# Reading a Helical Binder's Interface, One Edit at a Time

The surface in question is a groove-like patch on a bacterial protein, built mostly from two helices and the loop that follows the first of them. A small three-helix binder lies across it. The target is a hypothetical protein from Lactobacillaceae, and the binder is a 64-residue minibinder. Every structure and every binding outcome described here was computed, not measured in a laboratory.

Target sequence: MTKYYATNDKFLVWAEDGILSDTNGHIISVDEVKELIESQQRFLSEHTQSEIDEYNQGVDDRLYQRMDEEAARPWKKKVDKGYVYFIQADGKYFKIGSTINLKSRFKGMQTASPNNLVLRAYFETNDCRSDEDITHEMFKDKLNRGEWYDISLPEICDWSSEHHLDLISGGDLIDQCNSIESLPYK

Starting binder sequence: MSLVERLGISREKYREMSKRFFEKFIENYRKQGGKEVDSSVRREQPRRFFRFLKKLDEEQRRRR

Here is the predicted structure of the unmutated complex.
Amino acid sequence: MTKYYATNDKFLVWAEDGILSDTNGHIISVDEVKELIESQQRFLSEHTQSEIDEYNQGVDDRLYQRMDEEAARPWKKKVDKGYVYFIQADGKYFKIGSTINLKSRFKGMQTASPNNLVLRAYFETNDCRSDEDITHEMFKDKLNRGEWYDISLPEICDWSSEHHLDLISGGDLIDQCNSIESLPYK
Amino acid sequence: MSLVERLGISREKYREMSKRFFEKFIENYRKQGGKEVDSSVRREQPRRFFRFLKKLDEEQRRRR
Repeated sequence: MTKYYATNDKFLVWAEDGILSDTNGHIISVDEVKELIESQQRFLSEHTQSEIDEYNQGVDDRLYQRMDEEAARPWKKKVDKGYVYFIQADGKYFKIGSTINLKSRFKGMQTASPNNLVLRAYFETNDCRSDEDITHEMFKDKLNRGEWYDISLPEICDWSSEHHLDLISGGDLIDQCNSIESLPYK
Repeated sequence: MSLVERLGISREKYREMSKRFFEKFIENYRKQGGKEVDSSVRREQPRRFFRFLKKLDEEQRRRR
């Protein structure tokens, strides 16, 4: 049974079978855990809450400054067209993929599958391979197997909203493969 | 563990960061003479934001 002693993966995650390791996979001893705890307690005893708050504010200020700089960097606009799609099988698992020919891809998948597939959502992209990779990474902790994810349409919509994506409905949510005539062809 | 969880960022802070990044990106796009925010522009923003987050994650993993 796995227990976390920190709020993120920076500190300690122990492995099954009684082996302790940090989030980088380095095997650590119980003495190293004790030393870490003592070091953290010493830091807190040596600093006032006011000093800690000032440091944390500075961290945020630097983070936001770096973020603004990245957002402001120049770029050359690309005009290639493709799609990243979310196809649901039997009302449960979602496949995340990409294609330049959405209608052709969906029809091919449904023809090759005994499951009932529904194209629930997609978005346009000028680099569908890159955006597919990003999408897989964002939902990585929900991966069932292959490119099938244990996610829901509300989760996809939330993700789309959080990233200001123009998510397009794949047609009627009740309809099946025959509802794809409204999808863009190209 | 998701990228956001590894970075120790709450859902609320993540939404704030994403909104600010988007606003700053569009602001600079328009300052550079951009007019229409089409799918190409909309795709560049989250792609760039994601790469920024990946860079932060990589920096954290390099510490010993």

The target's first helix offered Leu63, Tyr64, Met67 and Ala71, with charged residues such as Asp60, Arg66 and Asp68 among them. The loop after it carried Arg73, Trp75 and Lys77. The second helix presented Asp131, Ile134, Glu137, Met138 and Lys140, and Glu162 and His163 lay close by. Helices 2 and 3 of the binder covered most of this patch, while helix 1 reached the far end of the target's second helix.

Each design below was compared with the baseline, meaning the best design so far.

## Aromatic side chains on helices 2 and 3

The first design carried two edits, Phe22→Leu on helix 2 and Phe50→His on helix 3. In the baseline, the binder's Phe22 packed on the target's His163 neighbor, His164, and its Phe50 packed on Ile134, Glu137 and Met138. From what the model said, the pair likely diminished binding, so the baseline stood. Leu22 still packed on His164, but His50 no longer reached Met138. A plausible reason is that histidine, smaller and more polar than phenylalanine, suited this partly greasy spot less well, though the two edits were never separated.

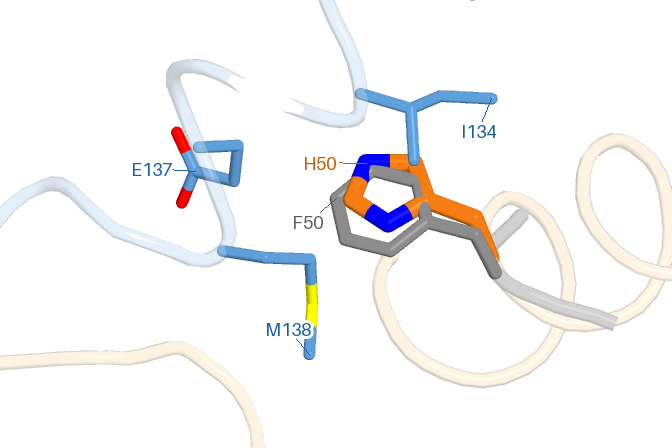
Close-up of Phe50→His, with the old side chain in gray, the new one in orange and the target's Ile134, Glu137 and Met138 in blue. Throughout, dashed lines are the polar contacts of just the one model drawn; the discussion ignores those that don't recur across predictions.

Next came Phe25→Tyr, on helix 2. The binder's Phe25 packed on the target's Ala71 and Trp75. The edit was evaluated for its effect on predicted binding, and the call was unfavorable; Phe25 stayed. Tyr25 gained a hydrogen bond to Trp75 but lost its packing on Ala71. Elsewhere, the binder's Asp38 lost its salt bridge with the target's Lys77, while Arg51 gained one with Glu70. The added hydroxyl probably brought polarity to a place that had been served by nonpolar packing.

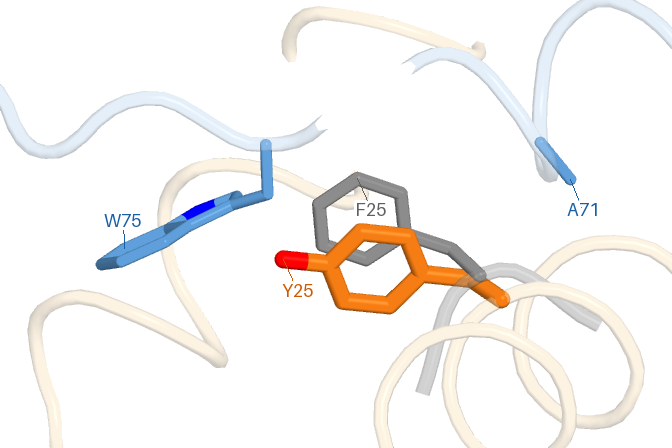
Close-up of Phe25→Tyr, with the target's Ala71 and Trp75.

## The edge of helix 2 and the nearby loop

Glu16→Ser tested a position on helix 2 where the binder's glutamate made only slight contact with the target's Tyr64. Consequence of the edit: predicted binding was preserved, about level with the baseline, which was kept. Ser16 made the same slight contact. With so little at stake in the original contact, a shorter, uncharged side chain may simply have had little to disturb.

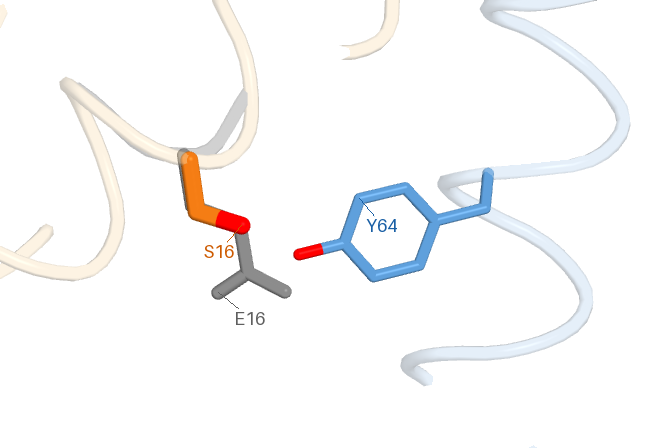
Close-up of Glu16→Ser, with the target's Tyr64.

Glu36→Lys reversed a charge in the loop between helices 2 and 3. The binder's Glu36 had no lasting contact with the target. The modeled complex suggested that the edit, versus the baseline, did not change binding, and Glu36 remained. Lys36 found no lasting partner either, which probably explains why even a full charge reversal mattered so little.

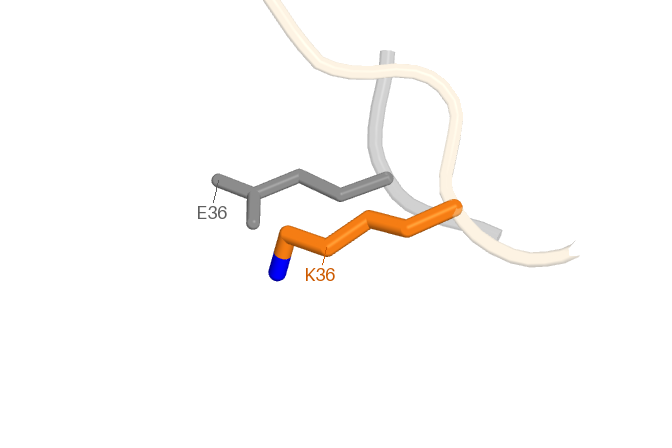
Close-up of Glu36→Lys, where no target residue lies close enough to be drawn.

The following design joined Glu16→Tyr on helix 2 to Ser40→Lys at the start of helix 3. The binder's Glu16 grazed the target's Tyr64, and its Ser40 packed on Lys77. From what the model said, the combination likely weakened binding, and neither edit was carried forward. Tyr16 did pack on Tyr64, and Lys40 still packed on Lys77, but the binder's Tyr14 lost its contact with Glu162. One possible cost was the placing of a positive Lys40 beside the positive Lys77. Since the edits came together, the blame cannot be assigned.

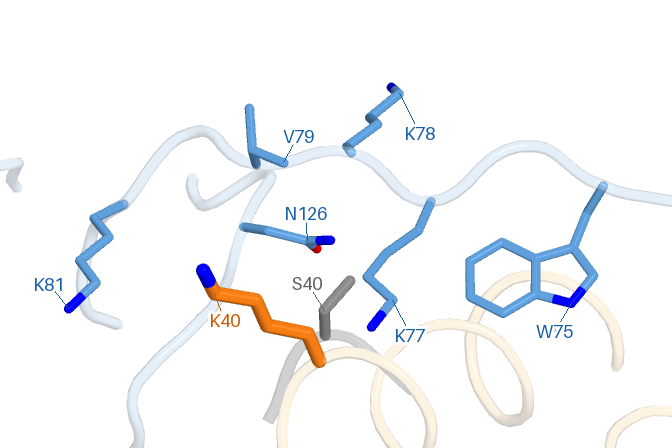
Close-up of Ser40→Lys, with the target's Trp75, Lys77, Lys78, Val79, Lys81 and Asn126.

## Helix 3 along the target's second helix

Phe50→Trp returned to the middle of helix 3, where the binder's Phe50 packed on Ile134, Glu137 and Met138. The edit was assessed for its effect on predicted binding, and the call was neutral, leaving Phe50 in the baseline. Trp50 packed on the same three target residues, although Tyr14 again lost Glu162. Exchanging one large aromatic side chain for another probably kept the character of this contact.

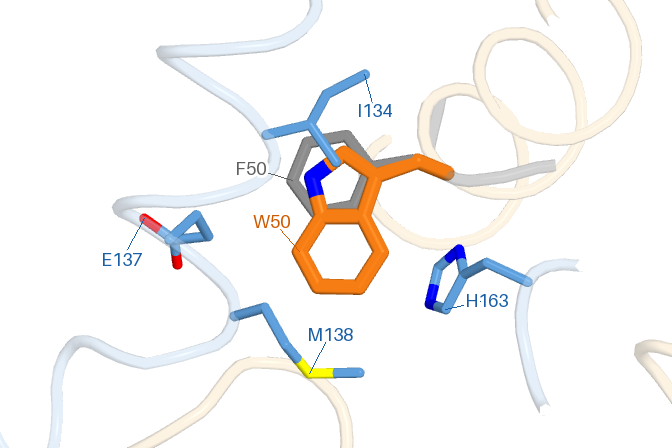
Close-up of Phe50→Trp, with the target's Ile134, Glu137, Met138 and His163.

One turn further along, Lys54→Phe replaced a charged binder residue that had no lasting contact with the target. Consequence of the edit: predicted binding was strengthened, and Phe54 entered the baseline. The new side chain packed on Ile134, Glu137 and Met138. The binder's Arg6 exchanged its salt bridge with Glu137 for one with Asp141, and Arg43 gained a salt bridge with Asp166. The likeliest reason is that a large nonpolar side chain could use the exposed Ile134 and Met138 where lysine had not.

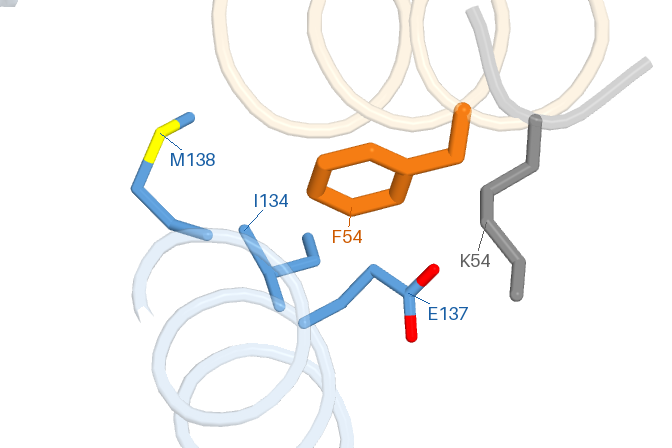
Close-up of Lys54→Phe, with the target's Ile134, Glu137 and Met138.

Pro46→Ser came next, nearer the start of helix 3. In the updated baseline, the binder's Pro46 made only light contact with the target's His163. The modeled complex suggested that the edit, versus the baseline, tightened binding, and Ser46 was carried forward. Yet Ser46 touched His163 just as lightly, and the other recorded changes were losses: Ser40 from Lys77, and Arg43's hydrogen bond to the backbone of His164. The contacts do not explain this gain.

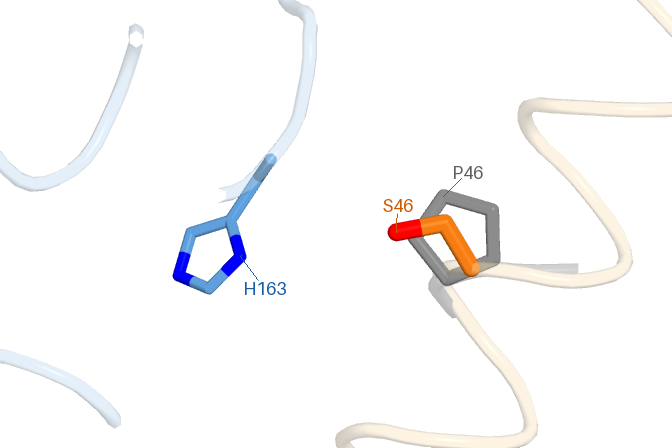
Close-up of Pro46→Ser, with the target's His163.

Phe50→Leu then tried a smaller nonpolar residue at position 50. By now the binder's Phe50 packed on Met138 and His163. From what the model said, the edit likely had no effect on binding, so Phe50 stayed for the time being. Leu50 packed on Ile134 and His163, while the binder's Leu3, on helix 1, picked up Met138. Arg51 lost a hydrogen bond to Ser130. Leucine is smaller but still nonpolar, which may be why the exchange was tolerated.

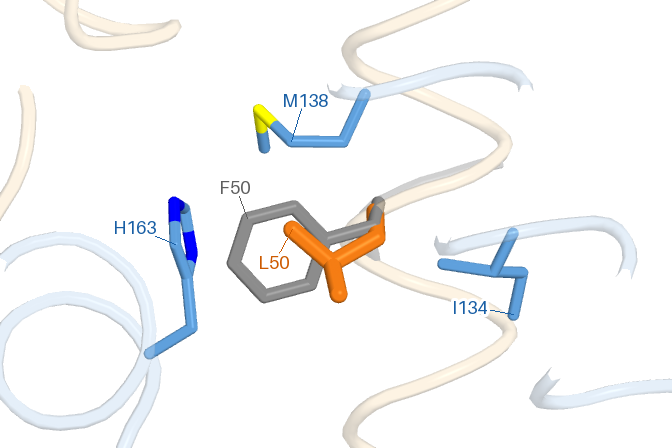
Close-up of Phe50→Leu, with the target's Ile134, Met138 and His163.

## Helix 3 beside the Trp75 loop

Glu44→Ile and Arg48→Phe were made together on the part of helix 3 facing the target's loop. The binder's Glu44 packed on Trp75. Its Arg48 packed on Arg73 and Trp75 and made hydrogen bonds to the backbone of Glu70, Arg73 and Pro74. The pair was evaluated for its effect on predicted binding, and the call was unfavorable; both original residues were kept. Ile44 and Phe48 preserved the packing, but the hydrogen bonds from position 48 were gone. Phenylalanine's side chain cannot form such bonds, a likely part of the cost, though the share due to Ile44 is unknown.

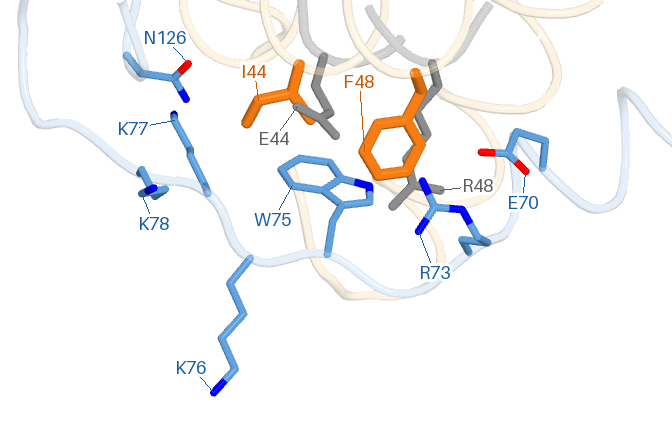
Close-up of Arg48→Phe and Glu44→Ile, with the target's Glu70, Arg73, Trp75, Lys76, Lys77, Lys78 and Asn126.

Glu44→Lys changed position 44 alone, reversing its charge while the binder's Glu44 was packing on Trp75. Consequence of the edit: predicted binding was weakened, and Glu44 remained. Lys44 still packed on Trp75, so that contact was not what separated the two designs. The binder's Arg47 lost its hydrogen bond to Asn126, and Phe50 lost Met138. A positive side chain may have been unwelcome near a loop already rich in arginine and lysine.

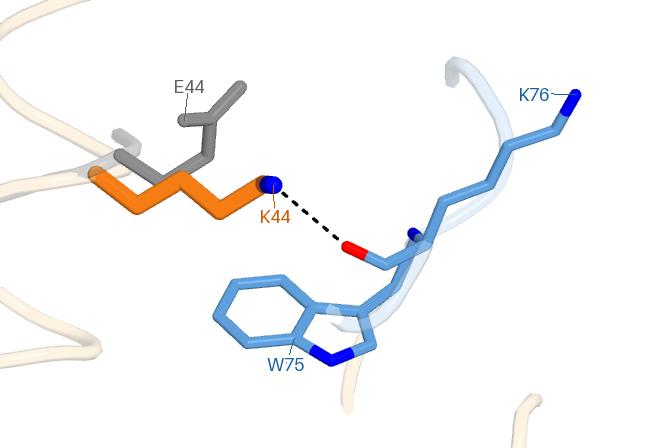
Close-up of Glu44→Lys, with the target's Trp75 and Lys76.

## Arg47 and the target's Asp131

Arg47→His and Glu59→Asp were paired next, both on helix 3. The binder's Arg47 formed a salt bridge with Asp131, a hydrogen bond to Asn126, and packing contacts with Ser130, Asp131 and Ile134. Its Glu59 formed a salt bridge with Arg66. The modeled complex suggested that the pair, versus the baseline, loosened binding by a large margin, and neither edit was kept. Asp59 retained the salt bridge with Arg66. His47 kept only a hydrogen bond to Asp131 and packing on Asp127. The shorter histidine, less reliably charged than arginine, probably accounted for much of the loss, but no design tested it alone.

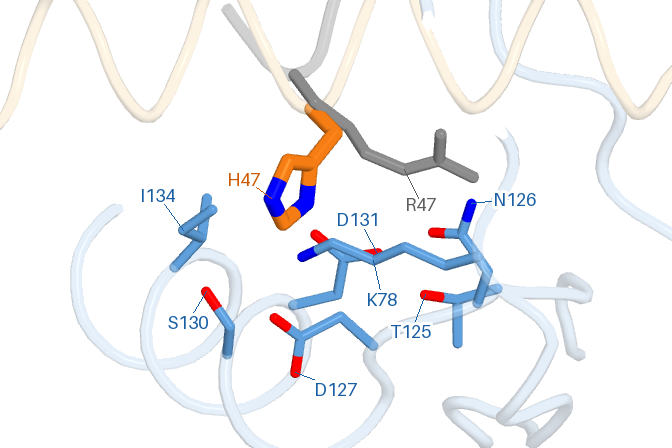
Close-up of Arg47→His, with the target's Lys78, Thr125, Asn126, Asp127, Ser130, Asp131 and Ile134.

## Helix 2 and the outer face of helix 3

Gln32→Arg sat at the far end of helix 2, where the binder's glutamine lightly touched Ala72, Pro74 and Trp75. From what the model said, the edit likely left binding unchanged, and Gln32 was retained. Arg32 gained a hydrogen bond to the backbone of Ala72 and packed on Pro74. Elsewhere, Phe50 lost Met138 while Leu3 gained it. The new contacts may have been offset by the added positive charge near this basic loop.

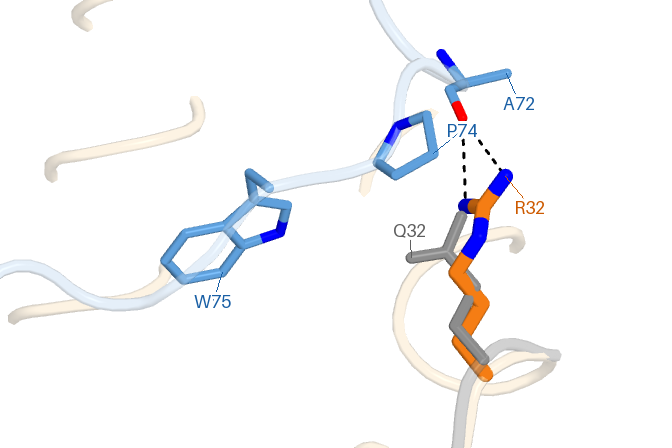
Close-up of Gln32→Arg, with the target's Ala72, Pro74 and Trp75.

Glu16→Gln revisited helix 2. In the current baseline, the binder's Glu16 made a hydrogen bond to the target's Tyr64. The edit was judged for its effect on predicted binding, and the call was neutral, so Glu16 stayed. Gln16 only grazed Tyr64. Since the hydrogen bond vanished without a clear penalty, it was probably worth little here.

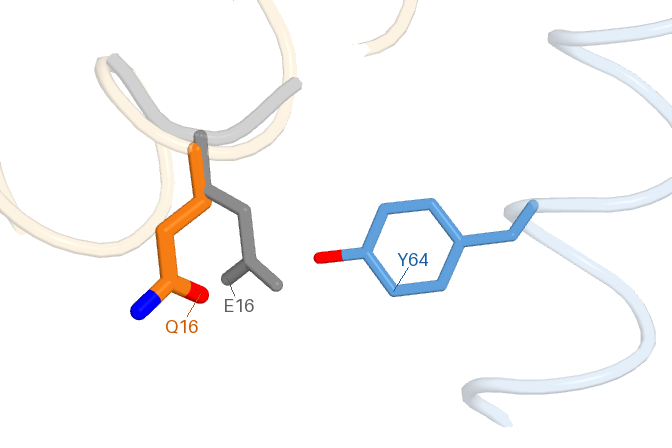
Close-up of Glu16→Gln, with the target's Tyr64.

Glu58→Ser shortened a residue near the end of helix 3 that had no lasting contact with the target. Consequence of the edit: predicted binding was preserved, with no reason to replace the baseline. Ser58 made no lasting contact either, so removing the negative charge probably cost nothing that the interface had been using.

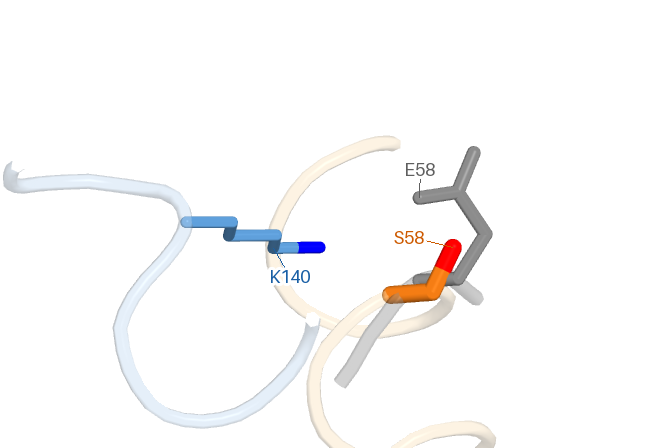
Close-up of Glu58→Ser, with the target's Lys140.

Phe50→Leu returned, this time with Asp57→Glu, also on helix 3. The binder's Phe50 packed on Met138 and His163, and its Asp57 had no lasting target contact. The modeled complex suggested that the pair, versus the baseline, tightened binding, and both edits were adopted. Leu50 packed on Ile134 and His163, and Glu57 formed a salt bridge with Lys140 despite lying near the like-charged Glu137. Leu3 gained Met138, while Arg6 gave up its salt bridge with Asp141 for hydrogen bonds to the backbone of Glu137 and Met138. Because Phe50→Leu alone had been about neutral, the longer Glu57 probably contributed, alone or in combination.

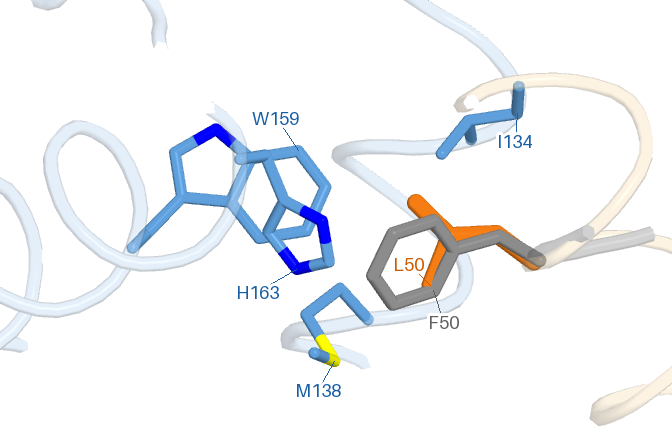
Close-up of Phe50→Leu, with the target's Ile134, Met138, Trp159 and His163.

That last design was the overall best. It differed from the start by Pro46→Ser, Phe50→Leu, Lys54→Phe and Asp57→Glu, and was predicted to bind far better.

Final binder sequence: MSLVERLGISREKYREMSKRFFEKFIENYRKQGGKEVDSSVRREQSRRFLRFLFKLEEEQRRRR

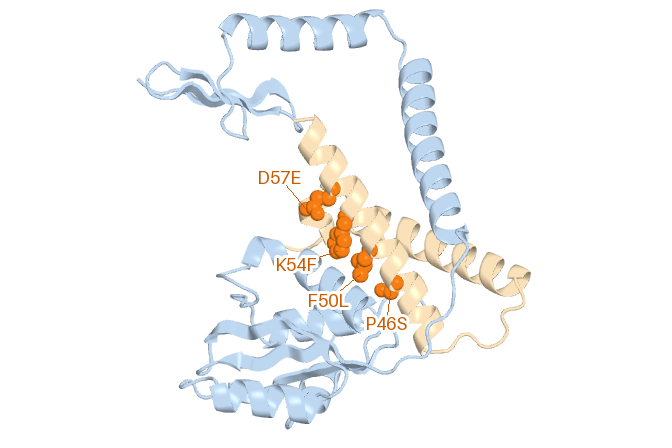
The whole final complex, with the target in pale blue, the binder in pale orange, and the side chains that differ from the start shown as orange spheres.

## What this target wants from a binder

The predictions favored a nonpolar stripe on helix 3 facing the target's Ile134 and Met138. Position 54 gave the clearest lesson: phenylalanine there improved on lysine by itself. Position 50 accepted phenylalanine, tryptophan or leucine, whereas histidine appeared only in a weaker paired design. On helix 2, position 25 favored phenylalanine over tyrosine against Ala71 and Trp75.

Charge had to match its surroundings. Arginine at position 47 looked well suited to Asp131, and its replacement belonged to the worst setback, although Glu59→Asp came with it. Arginine at position 48 was the better-supported choice beside the loop backbone, with similar doubt because Glu44 changed too. Glutamate at position 44 was favored over lysine near the basic loop, and glutamate at position 57 offered a partner for Lys140. Extra lysine facing that loop looked like something to avoid, most clearly at position 44 and only tentatively at position 40.

Other positions were forgiving. Position 16 tolerated serine or glutamine, position 32 tolerated arginine, and positions 36 and 58 barely registered changes. Serine at position 46 was favored over proline for reasons the contacts do not reveal. Overall, the predictions favored filling the nonpolar stripe and matching charges around it, rather than simply adding contacts.